Scientist: A glutamate on one of the target's loops sits among a cluster of serines from our antibody Fv. The target is a cupin domain-containing protein from an unclassified Dysgonomonas, possibly just one domain of it.

The target sequence is: MFYKSTDNVTPHKHLNEQSGYVISGKYKLISGEKEYFLSEGDTYSIPANTEHSLQIIKAGEVVDVLSPIRQDYL

The starting design is: VH: DVQLQESGPGLVKPSQSLSLTCTVTGYSGQSTYHRNWIRQFPGNELEWMGYISSSGSTVYNPSLKSRISITRDTSKNQFFLQLNPVTTEDTATYYCARKELYSPDKEYWGQGTLVTVSA VL: DIKMTQSPSLMSASPGEKVTMTCSASSSIVPVYWYQQKPRSSPKPWIYLTSNLQSGVPARFSGSGSGTSYSLTISSMEAEDAATYYCQQTQSLPYTFGAGTKLEIK

Backbone model:
């Protein structure tokens, strides 16, 4: 499962792990107290229960995958 | 809002230790931030010295090597700079600043304090 | 270390003129921050994440750029804009500032 964002993702956290892939644009990912700088072709992962935010430096598109990973099978 | 105020001695002798306090007042609603020290030399060059994170992790400018220490007192909402030993080249205006990680528009600076290193 | 080179070091502009100043990085970075400083004052955050204006910054200001080349533009100069402007990178440690562009009113 995936979706796209061209705007800032507000700070939040959730029980599920989150993985993403940058199609275009430039972003600053905040995860916990860590900062990551992302551009086209980069991937990222956010551990479960970790506060995070995606801050847009240059507008573009990302693909995120949340909780489609089966908790009891995988 | 958050306010920052630097304090400490304005005059320090060479080979001694420079110690400054940043006192933080007010409230931003944020729990994740970096608390920075920045200095501005005579001639206006700015140098980032380092930060201490909200959890207490430190990151320092390599130009200051092992001379710098940044610490905090969470009970008093203060953080501290120690630079030891100092030379006359450490004469500068010292600023503390707090940068919110999750609110990139929220960055707060103190008014600065001049520290002169002179025999 | 990433060196931030600001140009020009000194400039003047008449009221109503468009002002553009530049900030060049020695290697590719993202993003850049801008600060305004007036005499006897601390630097004020002015533009964050390359192009976003801080609260209270007049709409005549804008920031742009990518890679190694960044700029701050004032669409129509006003007397209150006379100040020194610094750029900063925070992608690579140590964080570094440019040497500043001093902007004077004619």
């Amino acid at each position: 499962m995936f979706y796209k964002s061209t705007d800032n993702v507000t700070p939040h956290k959730h029980l599920n792990e989150q993985s993403g892939y940058v199609i275009s644009g430039k972003y600053k990912l905040i995860s916990g107290e860590k900062e990551y700088f992302l551009s086209e072709g980069d991937t990222y992962s956010i551990p479960a229960n970790t506060e995070h935010s995606l801050q847009i430096i240059k507008a573009g598109e990302v693909v995120d995958v949340l909780s489609p990973i089966r908790q009891d099978y995988l | 809002d958050v306010q920052l105020q630097e304090s400490g001695p304005g005059l320090v002798k060479p080979s001694q230790s420079l110690s400054l306090t940043c006192t933080v007042t007010g409230y931003s609603g944020q729990s994740t931030y970096h608390r920075n020290w920045i200095r501005q030399f005579p001639g206006n060059e700015l140098e980032w010295m380092g930060y201490i994170s909200s959890s207490g992790s430190t990151v320092y400018n390599p130009s200051l090597k092992s001379r710098i220490s940044i610490t905090r007192d969470t009970s008093k909402n203060q953080f501290f700079l120690q630079l030891n030993p100092v030379t006359t080249e450490d004469t500068a205006t010292y600023y503390c600043a707090r940068k919110e990680l999750y609110s990139p528009d929220k960055e707060y600076w103190g008014q600065g304090t001049l520290v002169t290193v002179s025999a | 270390d990433i060196k931030m080179t600001q140009s020009p070091s000194l400039m003047s502009a008449s009221p109503g003129e468009k002002v553009t100043m530049t900030c060049s990085a020695s290697s590719s970075i993202v993003p850049v921050y801008w600060y305004q400083q007036k005499p006897r004052s601390s630097p004020k955050p002015w533009i964050y994440l390359t192009s976003n204006l801080q609260s209270g910054v007049p709409a005549r200001f804008s920031g742009s750029g990518s890679g190694t080349s960044y700029s701050l533009t004032i669409s129509s100069m006003e007397a209150e804009d006379a100040a020194t402007y610094y750029c900063q990178q925070t992608q690579s440690l140590p964080y570094t500032f440019g040497a500043g562009t001093k902007l004077e009113i004619k």

Colleague: Every structure and binding outcome here is a prediction, with nothing measured. Numbering is sequential along each chain, and residues without a VH or VL label are the target's. That glutamate is Glu33, and the site extends across strands bearing Lys28, Ile30, Glu35, Phe37, Gln55 and Ile57.

Scientist: The first step pairs VH Leu101Asn with VL Leu49Gln. VH Leu101, in CDR-H3, rests on Ile30, Glu33 and Glu35 and makes a backbone hydrogen bond to Gln55. VL Leu49, in CDR-L2, grazes Lys28, Gln55, Ile56 and Ile57. What happens?

Colleague: The pair ranks far worse than the start, with no reliable pose. Polar amides may cover the isoleucines poorly, but either edit could be responsible.

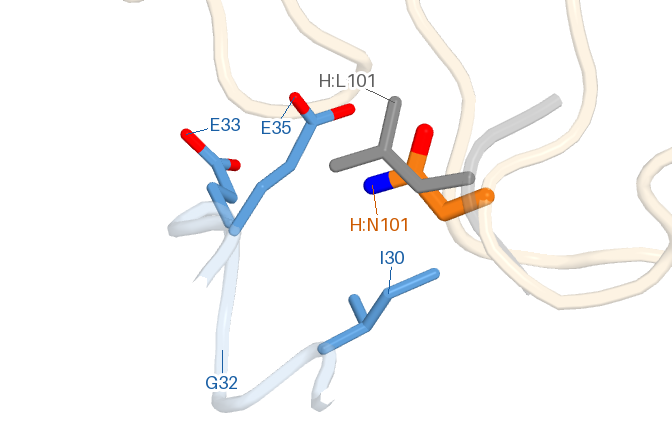
VH Leu101Asn near Ile30, Glu33 and Glu35, with the old side chain gray, the new one orange and target residues blue. Here and below, any dashes link polar atoms that lie close in one sampled model; some don't hold up in repeat predictions, and the text doesn't count them.

Scientist: How about VH Pro104Leu with VL Tyr33Phe? The CDR-H3 proline lies against Gln55, and the CDR-L1 tyrosine brushes Lys28.

Colleague: Together they are predicted to impair binding. The pose is too uncertain to show whether the altered loop or the missing hydroxyl matters.

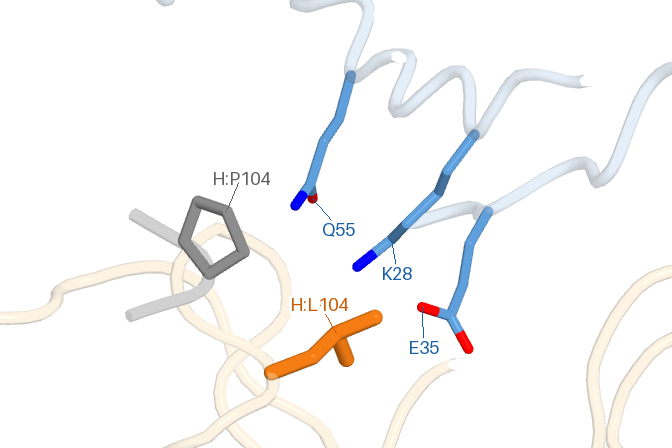
VH Pro104Leu with Lys28, Glu35 and Gln55.

Scientist: Take VH Ser53Thr with VH Ser103Gln. The first serine, in CDR-H2, hydrogen-bonds to Glu33, while the second hardly reaches Gln55.

Colleague: They are predicted to be harmless, with no real gain, so the start remains the current lead. Threonine's hydroxyl keeps the Glu33 bond, and the glutamine stays peripheral. VL Tyr33 gains a hydrogen bond to Lys28, but VH Ser54 loses its bond to Glu33 and VH Lys99 nears the like-charged Lys28. These shifts may cancel.

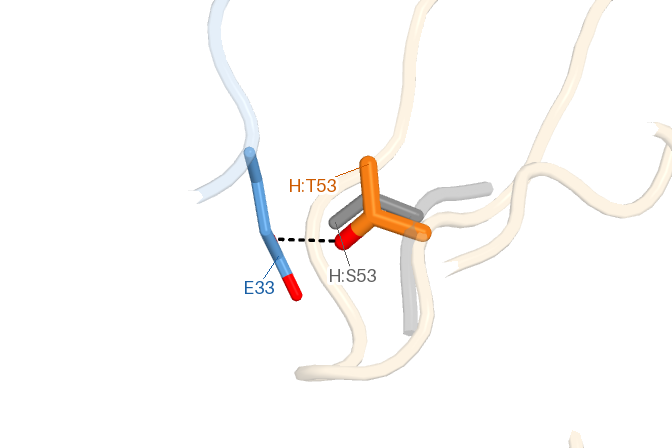
VH Ser53Thr beside Glu33.

Scientist: What does VH Leu101His do alone, replacing the leucine over Ile30, Glu33 and Glu35?

Colleague: It is predicted to destabilize the complex severely. No dependable pose emerges, but a flat, polar ring probably cannot reproduce leucine's hydrophobic fit against Ile30 and the glutamates' carbon stems.

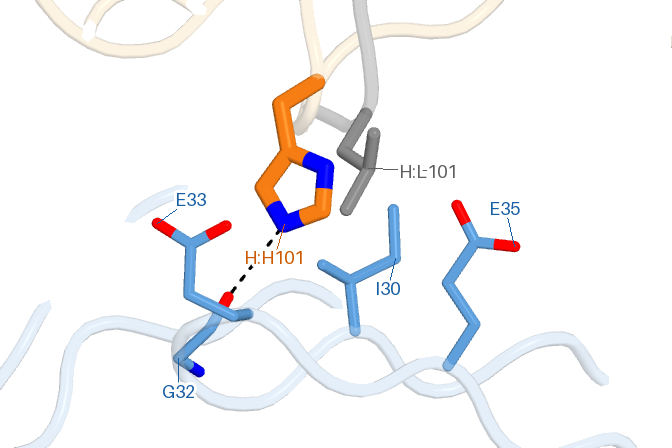
VH Leu101His among Ile30, Gly32, Glu33 and Glu35.

Scientist: And VH Leu101Val, at that same patch, with VH Ser55Pro? That serine bonds to Glu33 through both backbone and side chain.

Colleague: This design ranks much lower and has no trustworthy placement. Valine has a shorter reach, and proline has neither a hydroxyl nor a backbone NH to donate. Either could account for it.

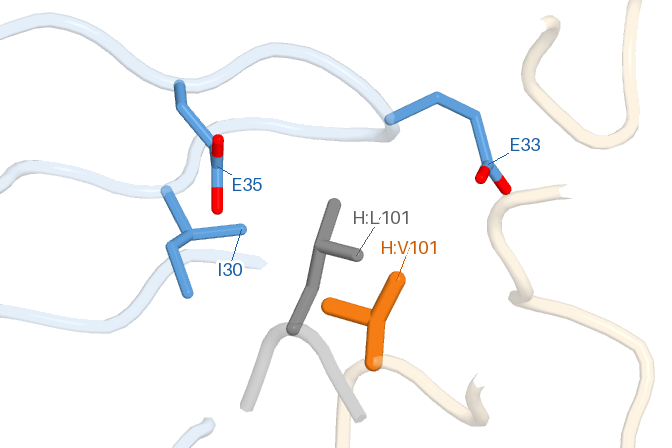
VH Leu101Val with Ile30, Glu33 and Glu35.

Scientist: VH Ser54 also hydrogen-bonds to Glu33. How does VH Ser54Asp fare?

Colleague: It is predicted to be harmful. The pose is unresolved, though a likely cause is swapping a hydrogen-bond donor for a negative charge beside a negative glutamate.

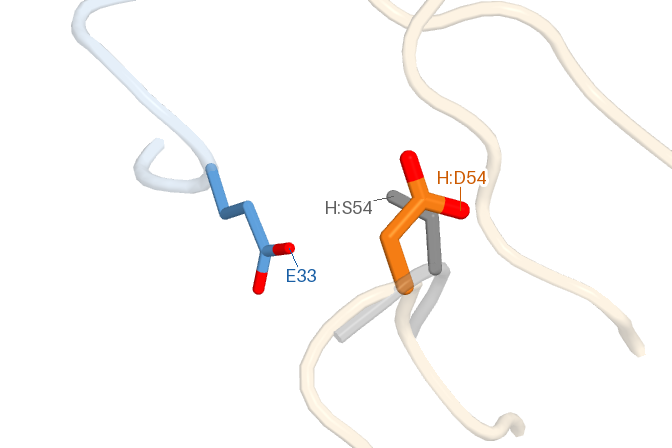
VH Ser54Asp next to Glu33.

Scientist: The next step combines VH Tyr102Phe and VL Pro31Arg. The CDR-H3 tyrosine packs against Pro11, Ile30, Glu51, His52 and Ser53, and hydrogen-bonds to the backbones of Gly32 and Glu51. The CDR-L1 proline sits on Phe37 and Ile57.

Colleague: The combination ranks worse, without a clear pose. One edit removes a hydroxyl and the other puts a long, charged side chain on a hydrophobic patch. This step cannot separate them.

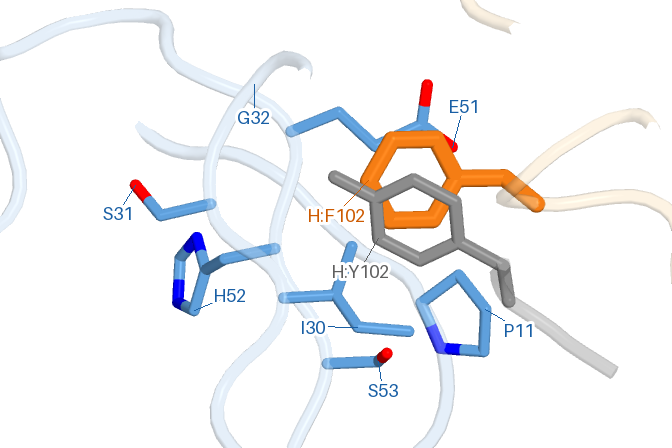
VH Tyr102Phe with Pro11, Ile30, Gly32, Glu51, His52 and Ser53.

Scientist: Suppose that tyrosine, between Pro11, Ile30 and His52, changes alone, as VH Tyr102Arg?

Colleague: That is predicted to impair binding greatly. There are no reliable contacts to inspect, but a flexible, charged chain probably fills the pocket less well than an aromatic ring.

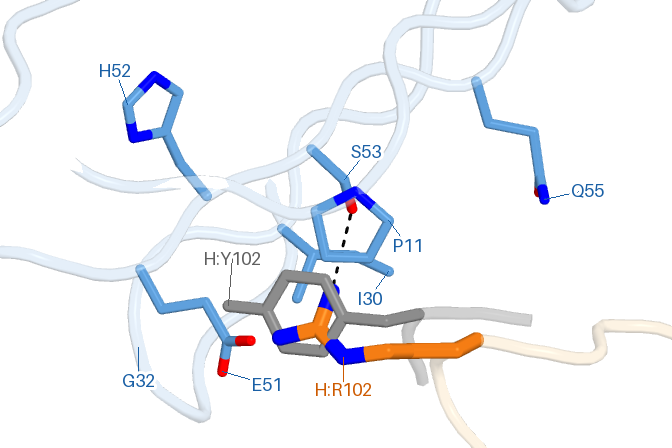
VH Tyr102Arg amid Pro11, Ile30, Glu51, His52 and Ser53.

Scientist: What about VH Tyr102Ile in the same pocket, plus VL Val30Gln? That CDR-L1 valine touches Lys26 and Ile57.

Colleague: The pair ranks far lower, and its position on the target is uncertain. Isoleucine lacks the ring's broad face, though the polar glutamine may also contribute.

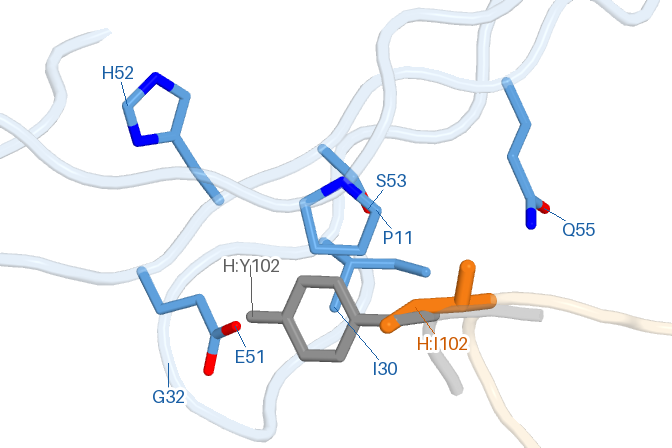
VH Tyr102Ile amid Pro11, Ile30, Glu51, His52 and Ser53.

Scientist: Now VL Pro31Tyr alone, where the proline meets Phe37 and Ile57?

Colleague: It is predicted to destabilize the complex, so the start is still the current lead. With no firm pose, I can only infer that tyrosine is too bulky there.

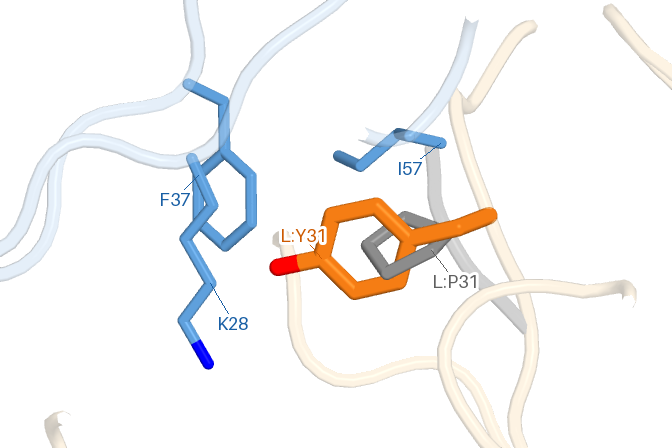
VL Pro31Tyr, laid onto the earlier design's pose, with Lys28, Phe37 and Ile57.

Scientist: Consider VH Ser53Thr with VH Pro104Asn. The serine bonds to Glu33, and the proline rests on Gln55.

Colleague: This ranks better, and both edits carry forward into the current lead. The threonine keeps its hydrogen bond and also packs against Glu33, while the asparagine only skims Gln55. VH His34 gains a bond to the Glu33 backbone, and VH Lys99 forms a salt bridge with Glu35, despite approaching Lys28. Hydrogen bonds are lost from VH Ser54 to Glu33, VH Leu101 to Gln55 and VH Tyr102 to Gly32. The loops may settle more favorably overall, but neither edit can be credited alone.

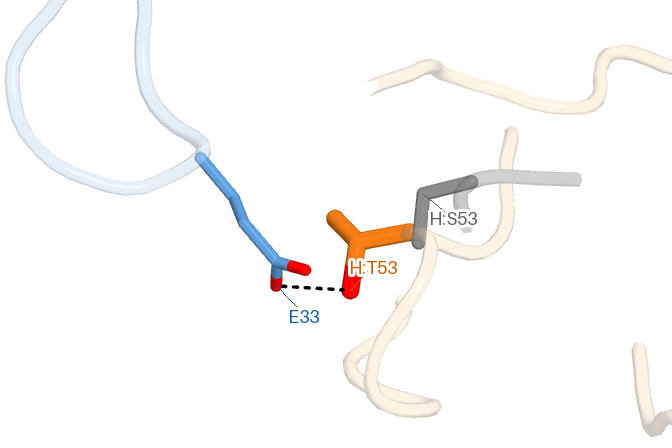
VH Ser53Thr against Glu33.

Scientist: In this lead, VL Val30 contacts Lys26 and Phe37. What comes of VL Val30Leu?

Colleague: It ranks about level and is not kept. Leucine stays on Lys26 and trades Phe37 for Ile57, plausibly an even hydrophobic exchange. VH Tyr102 gains packing on His52 and bonds to the Gly32 and Glu51 backbones, while VH Leu101 loses a backbone bond to Lys28.

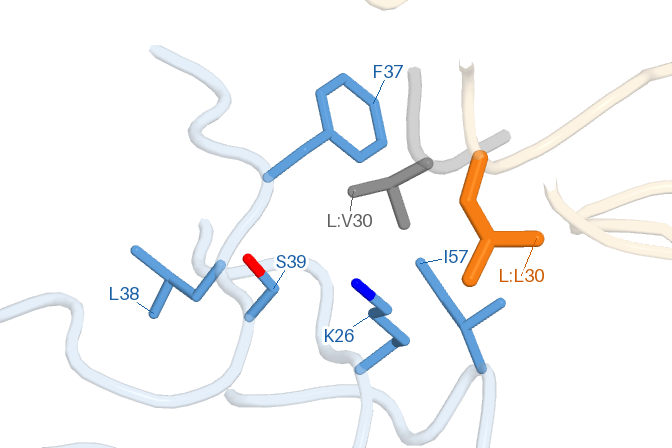
VL Val30Leu with Lys26, Phe37 and Ile57.

Scientist: And VL Pro31Ala, with the proline now touching just Phe37?

Colleague: That is predicted to improve binding markedly, and it joins the current lead. Alanine contacts both Phe37 and Ile57. A small side chain may let the loop settle closer, which would fit the poorer predictions with tyrosine and, in a pair, arginine. VH Tyr102 and VH Leu101 change contacts just as in the previous step, so those changes alone don't explain the gain.

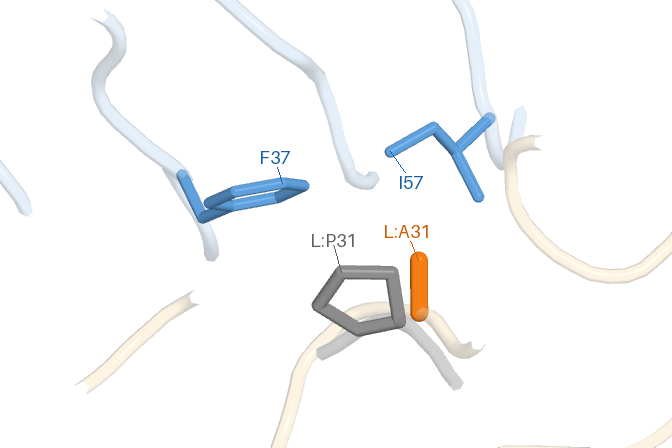
VL Pro31Ala beside Phe37 and Ile57.

Scientist: What does VH Tyr102Phe do by itself here? The tyrosine fills its pocket and bonds to the Gly32 and Glu51 backbones.

Colleague: It is predicted to be harmless, though no improvement, so tyrosine stays. Phenylalanine loses the hydrogen bonds but keeps the packing on Pro11, Ile30, Glu51, His52 and Ser53. The ring apparently matters more than the hydroxyl. That casts suspicion on VL Pro31Arg in the earlier pair, although the lead has changed since.

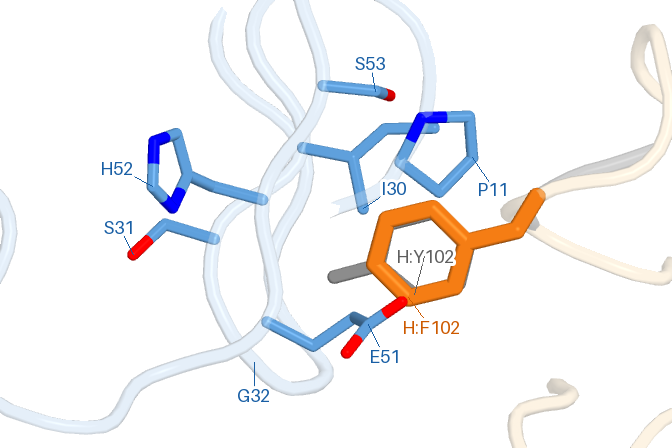
VH Tyr102Phe with Pro11, Ile30, Gly32, Glu51, His52 and Ser53.

Scientist: Take VH Asp105Lys with VL Leu49Gln. The CDR-H3 aspartate forms a salt bridge with Lys28 and sits near Glu35. The leucine now packs against Lys28, Phe37, Gln55 and Ile57.

Colleague: The pair ranks lower than the current lead. The new lysine finds no lasting partner, and the glutamine bonds to Gln55 and keeps Ile57 but leaves Lys28 and Phe37. The salt bridge from VH Lys99 to Glu35 and the bond from VL Tyr33 to Lys28 also go. VL Val30 picks up Ile57 and VL Tyr33 picks up Phe37, which seems not to compensate. Disrupted charge pairing is a plausible cause, but neither edit is isolated.

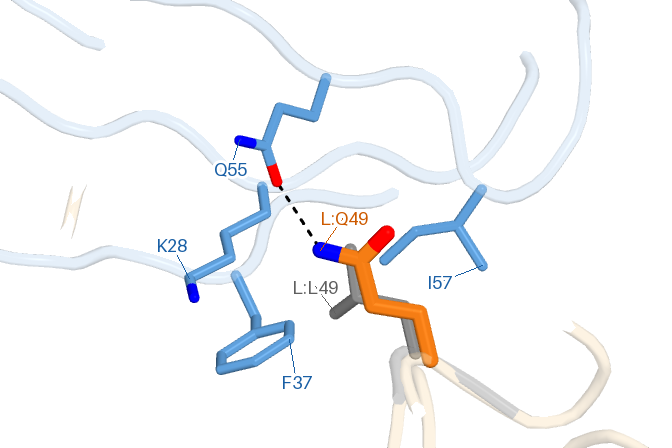
VL Leu49Gln with Lys28, Phe37, Gln55 and Ile57.

Scientist: How do VH Ser55Pro and VH Leu101Asn fare together? The serine bonds to Glu33, and the leucine covers Ile30, Glu33 and Glu35.

Colleague: They are predicted to be very harmful. Proline merely packs on Glu33, and asparagine bonds to Glu33 but gives up the leucine's packing. VH Thr53 and VH Ser54 lose their hold on Glu33 too, while VH Asn104 gains a bond to Lys28. The new bonds probably cannot replace both the donor cluster and the hydrophobic cover.

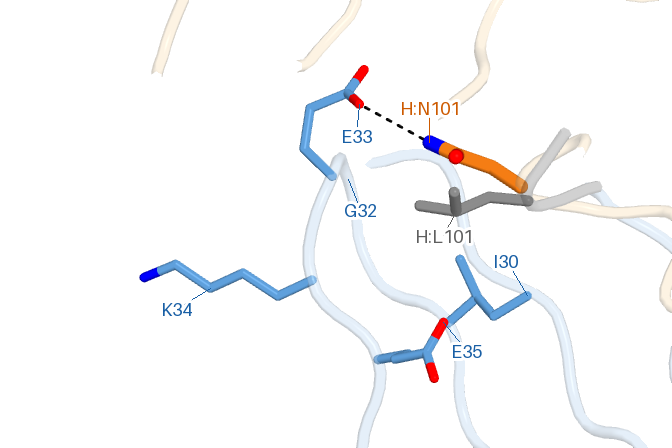
VH Leu101Asn with Ile30, Glu33, Lys34 and Glu35.

Scientist: What about VL Leu49Val alone, where the leucine spans Lys28, Phe37, Gln55 and Ile57?

Colleague: The ranking is essentially unchanged, and leucine stays. Valine keeps Gln55 and Ile57, and VL Val30 gains contact with Ile57. A smaller hydrophobic side chain seems sufficient here.

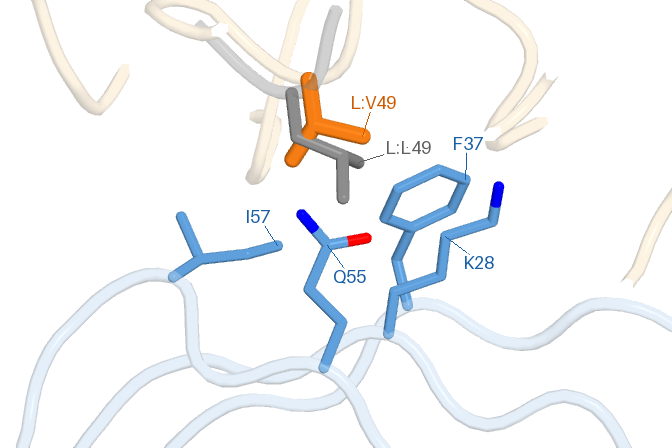
VL Leu49Val with Lys28, Phe37, Gln55 and Ile57.

Scientist: Which design comes out best overall?

Colleague: The one carrying VH Ser53Thr, VH Pro104Asn and VL Pro31Ala. It ranks far better than the start, and its predicted interface is moderately confident.

Its sequence is: VH: DVQLQESGPGLVKPSQSLSLTCTVTGYSGQSTYHRNWIRQFPGNELEWMGYITSSGSTVYNPSLKSRISITRDTSKNQFFLQLNPVTTEDTATYYCARKELYSNDKEYWGQGTLVTVSA VL: DIKMTQSPSLMSASPGEKVTMTCSASSSIVAVYWYQQKPRSSPKPWIYLTSNLQSGVPARFSGSGSGTSYSLTISSMEAEDAATYYCQQTQSLPYTFGAGTKLEIK

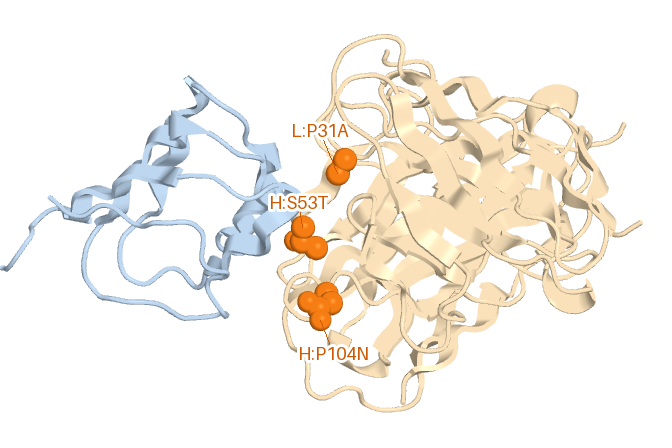
The final complex, with the target pale blue, the binder pale orange and side chains that differ from the start as orange spheres.

Scientist: So what does this target want from a binder?

Colleague: The predictions favor hydrogen-bond donors around Glu33, supplied by VH His34, Thr53, Ser54 and Ser55. They favor leucine at VH 101 over Ile30, and an aromatic ring at VH 102, with the hydroxyl optional. Around Phe37 and Ile57, they favor small alanine at VL 31 and accept valine or leucine at VL 30 and VL 49. The best design also pairs VH Lys99 with Glu35 and VH Asp105 with Lys28, though neither bridge is examined alone.

They argue against aspartate at VH 54, histidine at VH 101, arginine at VH 102 and bulk at VL 31. Proline at VH 55, asparagine or valine at VH 101 and lysine at VH 105 also look unfavorable, on weaker evidence from paired edits.